Researcher: This site asks a binder to cover hydrophobic side chains, pair with exposed backbone and accommodate positive charges, all at once. The target is a CxxH/CxxC protein from Bacillales: MAVFRCDCGKGLSNSRCPNDIELILFTDYEWDSIQEKVHEGADIYDFEPKYDVWRCPECARIYVFKGVSLLYQYKLEK

The starting nanobody, numbered sequentially along its chain, is: EVQLLESGGGEVQPGGSLRLSCAASGFTFSDVAMSWYRQAPGKQREWVSEILSDGSTYYAESVKGRFTISRDNAKNTLYLQMSSLRAEDTAVYYCAKEVLRGVMYYPDHWGQGTLVTVKP

This is the structural model for those sequences.
Amino acid sequence: MAVFRCDCGKGLSNSRCPNDIELILFTDYEWDSIQEKVHEGADIYDFEPKYDVWRCPECARIYVFKGVSLLYQYKLEK
Amino acid sequence: EVQLLESGGGEVQPGGSLRLSCAASGFTFSDVAMSWYRQAPGKQREWVSEILSDGSTYYAESVKGRFTISRDNAKNTLYLQMSSLRAEDTAVYYCAKEVLRGVMYYPDHWGQGTLVTVKP
Repeated sequence: MAVFRCDCGKGLSNSRCPNDIELILFTDYEWDSIQEKVHEGADIYDFEPKYDVWRCPECARIYVFKGVSLLYQYKLEK
Repeated sequence: EVQLLESGGGEVQPGGSLRLSCAASGFTFSDVAMSWYRQAPGKQREWVSEILSDGSTYYAESVKGRFTISRDNAKNTLYLQMSSLRAEDTAVYYCAKEVLRGVMYYPDHWGQGTLVTVKP
């Protein structure tokens, strides 16, 4: 569990499970591959996203992490 | 050895107030971020509030405007002033020492907790 500070001033925490902060994000190619493997008997929970993605519920900023490093930040425009 | 000792919990009526304290030792208190977490019966431990070494404060939305985190670096003590208490605030409250790794704060030591009960 960790806390990250959104640029809007909100503290974001993933201490709850489930929570409203973490997004499960796959590309369409990844999702198609996962569906094929699940049809062949794989457990869907064995597939993890490449990156951790958090969304601030106050300002809708999206943060993409690799481990503890912030890779990308997206701010809602207009 | 890092030690965190919470106190100040008890029973209170809805709308009441309590002040929690956390006595800290075994580290340079003024250099680190500190936080409060809580755990209600049957639920997972959830973040409540955080105060950085520079005094900046952050709150979970559910407590914002009702709870105030503060620190006294001379006394090595973390505080949580709780007001307008509701039944859903009933929980064991934990003091935590945090470490910064990259852009994320992680609790690395916990107190034993102090029980806050808000009567229905």

Modeller: The structures and every change in binding are computed, not measured. The nanobody's CDR3 covers the target's hydrophobic F4, W54, F65 and V68, while CDR2 and the framework meet target R5, K10 and R16. Each mutant builds on the working design, the best so far.

Researcher: Binder M104 rests against target A2, F4, W54 and F65. Does M104->I weaken the interaction?

Modeller: Yes, the predicted interaction is much weaker, with no reliable placement on the target. Isoleucine is hydrophobic too, but it branches near the backbone and may lack the reach.

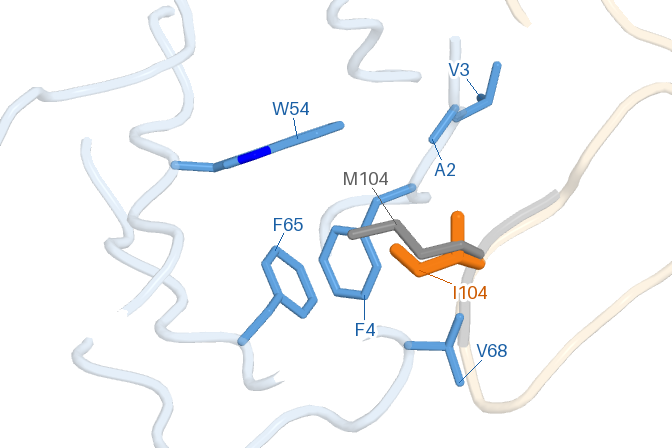
M104->I near target F4, W54 and F65, with the old side chain gray, the new one orange and the target's residues blue. The close-ups each come from a single predicted structure, whose polar contacts are dashed; a bond that most other predictions lack is treated as absent in the text.

Researcher: Binder E98 only grazes target V3. After E98->L, plus M104->A at the aromatic patch, how well does the nanobody bind?

Modeller: Probably far less well, and the predicted pose is uncertain. Alanine would leave the patch uncovered, though either mutation could be responsible.

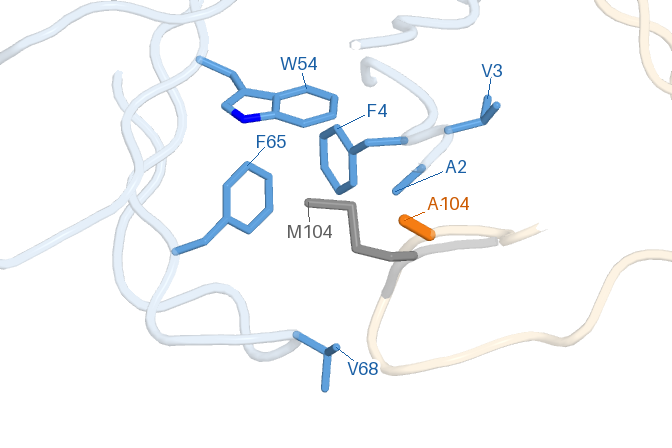
M104->A overlaid on the earlier pose, near target F4, W54 and F65.

Researcher: Binder G102 brushes target V68. Is the G102->M mutant worse at binding than the working design?

Modeller: Yes, far worse in the prediction, which finds no convincing complex. The loop may need glycine's flexibility or small size.

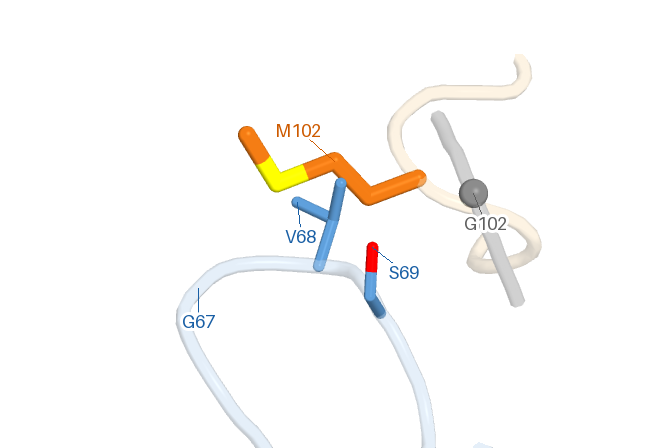
G102->M overlaid on the earlier pose, near target G67, V68 and S69.

Researcher: Binder Y106 contacts target M1, A2 and V68, and binder P107 also meets that M1. True or false: with Y106->W and P107->V, binding suffers.

Modeller: True, predicted binding falls sharply, leaving no trustworthy pose. A bulkier ring or the loss of proline's rigidity could disturb the loop.

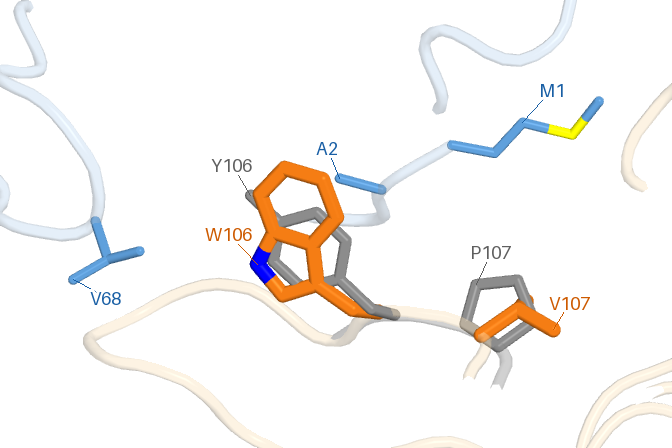
Y106->W and P107->V beside target M1, A2 and V68.

Researcher: Do G102->R, beside target V68, and M104->D, at the aromatic patch, weaken the interaction?

Modeller: Yes, severely in the prediction, and no clear pose emerges. Burying aspartate's charge is probably costly, but losing the glycine may suffice.

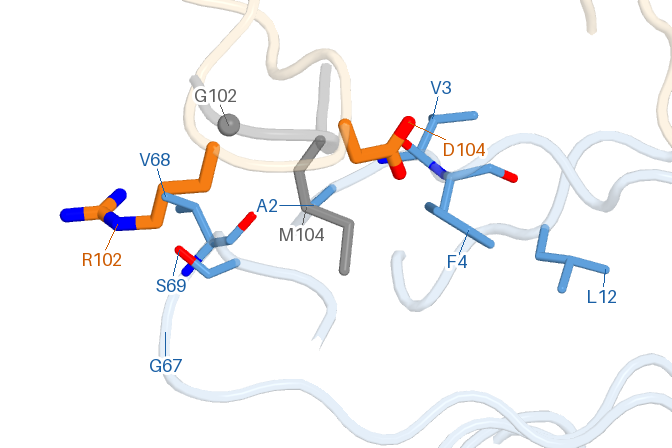
G102->R and M104->D overlaid on the earlier pose, near target F4, G67 and V68.

Researcher: After M104->V alone, against those same aromatic residues, how well does it bind?

Modeller: Much less well, by prediction, with no dependable pose. As with isoleucine, a short, branched side chain seems unable to fill the space.

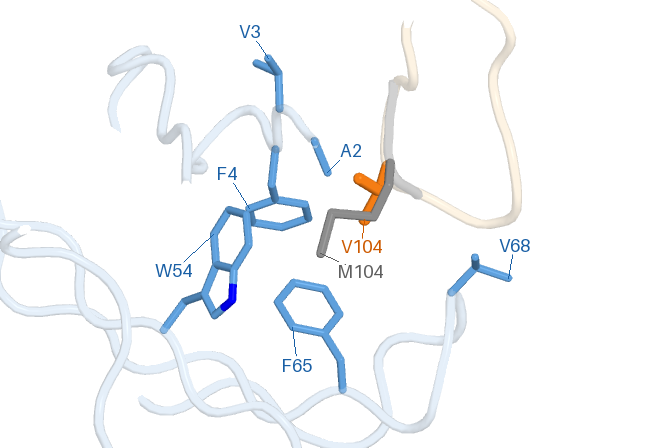
M104->V near target F4, W54 and F65.

Researcher: Binder Y105 lies against target R5 and makes a backbone-to-backbone hydrogen bond with target V3. Is the Y105->E mutant worse?

Modeller: Yes, it is predicted to be worse, and its placement is uncertain. Glutamate could attract arginine, but tyrosine may better support the extended backbone that pairs with the target.

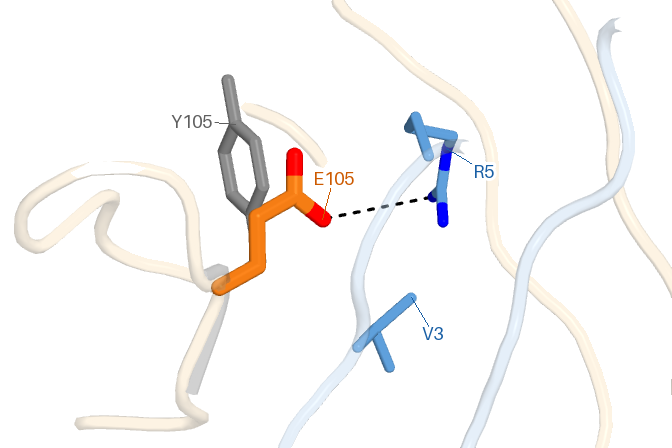
Y105->E beside target V3 and R5.

Researcher: Binder Y58 contacts target R5, G9 and G11, and binder R101 touches target V68. True or false: with Y58->Q and R101->E, it no longer binds as well.

Modeller: False; it is predicted to bind better, and both mutations enter the working design. Q58 contacts target R5, K10 and G11 and hydrogen-bonds to the backbone of target G9 and G11, while E101 still touches V68. Target R5 gains a hydrogen bond from binder S56 and loses its packing with binder Y105. The new bonds may help, as may less positive charge near a basic site, but neither mutation is isolated.

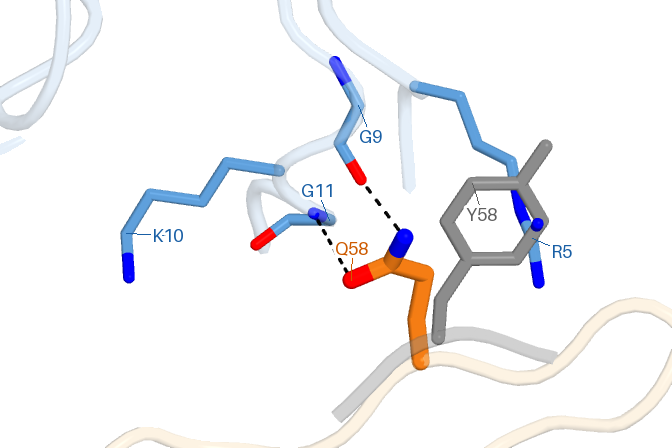
Y58->Q beside target R5, G9, K10 and G11.

Researcher: Binder E101 now sits against target V68. Does E101->L weaken the interaction?

Modeller: No, the predicted interaction is essentially unaffected, so E101 stays. Leucine keeps the contact, suggesting that extra hydrophobicity offers little here.

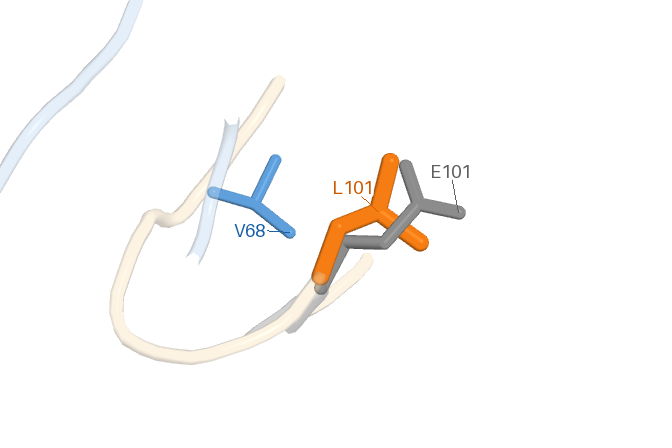
E101->L beside target V68.

Researcher: Binder V103 nestles against target F4, F65 and L70, and its backbone bonds to that of target V68. After V103->S, how well does it bind?

Modeller: Less well, according to the prediction. Serine keeps the backbone bond and the F4 contact but loses F65 and L70, so valine's hydrophobic coverage probably matters.

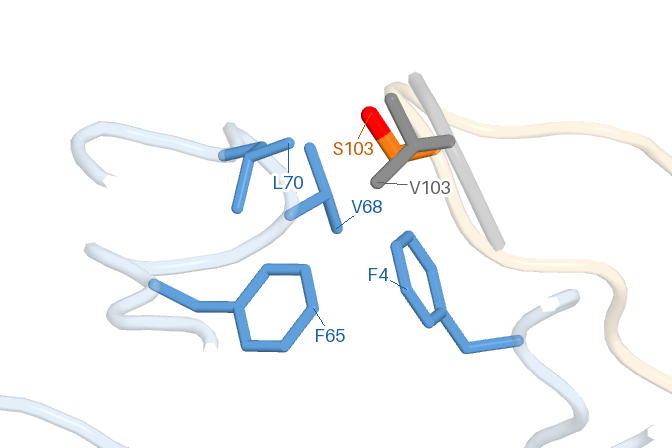
V103->S among target F4, F65, V68 and L70.

Researcher: Binder E50 forms a salt bridge with target R5, and binder E101 touches target V68. Is the mutant with E50->R and E101->P worse?

Modeller: Yes, predicted binding is far worse, with no credible pose. Arginine would turn attraction into repulsion and proline could distort CDR3; either might explain it.

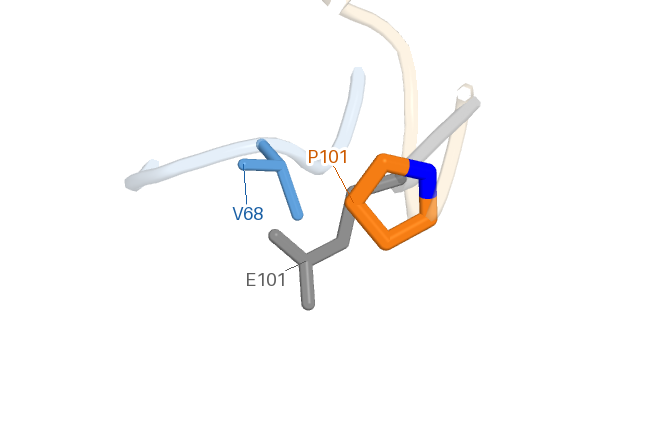
E101->P overlaid on the earlier pose, beside target V68.

Researcher: In the working design, M104 contacts target A2, F4, W54, F65 and V68. True or false: with M104->F, it no longer binds as well.

Modeller: False; predicted binding improves, and F104 is carried forward. It touches the same residues, so its ring probably fits the aromatic patch more fully.

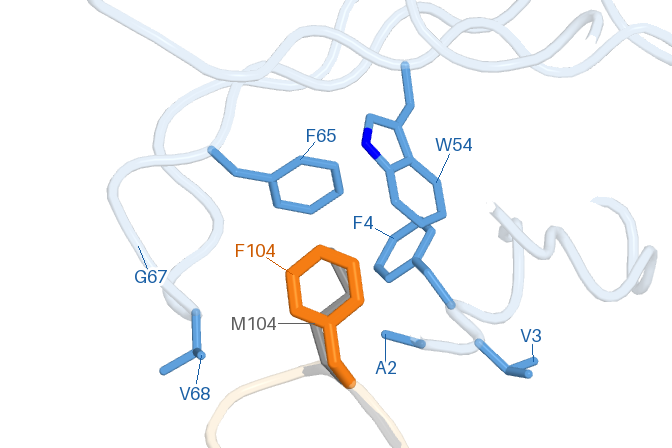
M104->F among target A2, F4, W54, F65 and V68.

Researcher: Binder F104 covers that patch, and binder Y106 meets target M1, A2 and V68. Do F104->Y and Y106->F weaken the interaction?

Modeller: Yes, the modelled interaction weakens. Y104 keeps the same neighbours, while F106 loses target M1. Placing a hydroxyl in the hydrophobic patch may be the cost, though the two effects aren't separated.

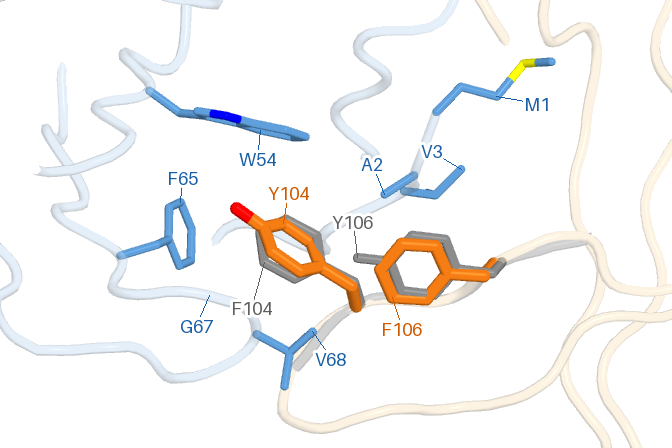
F104->Y and Y106->F near target M1, W54, F65 and V68.

Researcher: Binder Q58 contacts target R5, K10 and G11, bonding to the target's backbone at G9 and G11. After Q58->T, how well does it bind?

Modeller: Better than before, by prediction, so T58 joins the working design. It retains contact with R5 and G11 and the G11 bond, while binder E50 gains packing against target V3. The shorter side chain may allow a closer fit that outweighs the lost contacts.

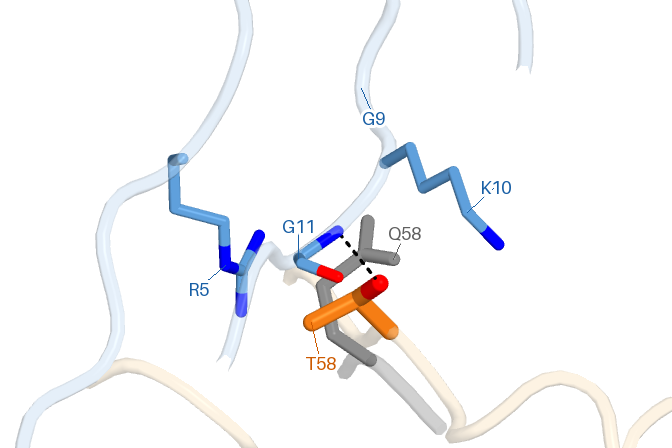
Q58->T beside target R5, G9, K10 and G11.

Researcher: Binder T57 scarcely reaches target R5. Is the T57->Y mutant worse than the working design?

Modeller: No, their predicted binding is comparable, and T57 stays. Tyrosine also only grazes R5, so the ring apparently adds little.

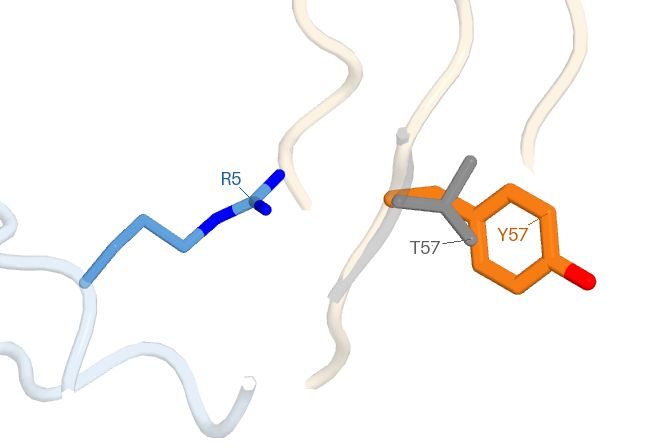
T57->Y near target R5.

Researcher: Binder Y106 still lies against target M1, A2 and V68. True or false: with Y106->V, binding suffers.

Modeller: False; it is predicted to bind about as well, and Y106 stays. Valine only skims M1 and A2, and binder E101 loses target V68, but binder R45 picks up target M1, which may compensate.

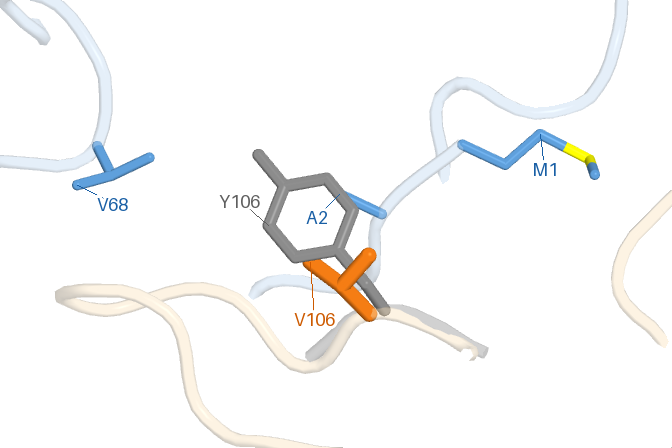
Y106->V near target M1, A2 and V68.

Researcher: Binder V103 meets target F4, F65 and L70, next to binder F104 on the aromatic patch. Do V103->L and F104->T weaken the interaction?

Modeller: Yes, the predicted loss is large, and the pose becomes unreliable. That fits the other short, branched replacements at 104, although leucine might also crowd its neighbours.

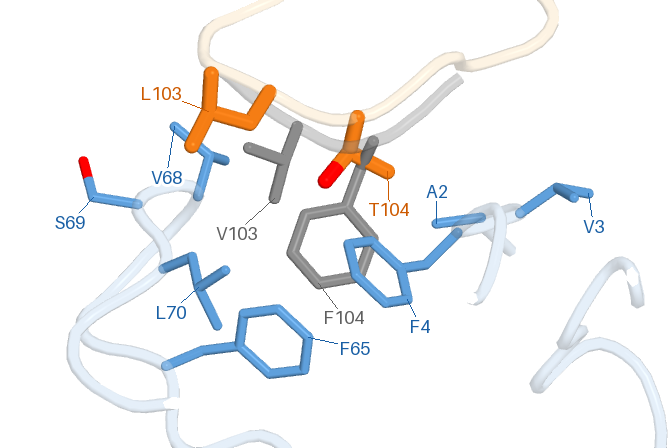
V103->L and F104->T overlaid on the earlier pose, near target F4, F65 and L70.

Researcher: Which design comes out best?

Modeller: The one carrying Y58->T, R101->E and M104->F relative to the start. It is predicted to bind far better, with a confidently modelled interface: EVQLLESGGGEVQPGGSLRLSCAASGFTFSDVAMSWYRQAPGKQREWVSEILSDGSTTYAESVKGRFTISRDNAKNTLYLQMSSLRAEDTAVYYCAKEVLEGVFYYPDHWGQGTLVTVKP

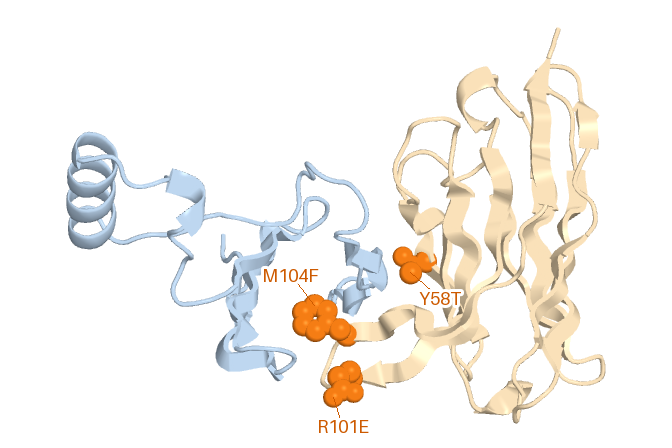
The final complex, with the target pale blue, the binder pale orange and the side chains that differ from the start as orange spheres.

Researcher: What does this target want from a binder?

Modeller: The predictions favor a hydrophobic CDR3 core, with phenylalanine at 104 against target F4, W54 and F65, and valine at 103 reaching target F65 and L70. They favor keeping binder G102 and Y105, along with the backbone bonds to target V3 and V68. In CDR2, they favor a small polar threonine at 58 bonding to the backbone of target G11. Binder E46, E50 and E61 pair with target R16, R5 and K10 respectively, though no single mutation tests those bridges.

Binder positions 57, 101 and 106 tolerate some change. The predictions argue against short, branched or polar residues at 104, serine at 103, bulk at 102 and glutamate at 105, and, less certainly, against a positive charge facing target R5 or adding or removing proline in CDR3.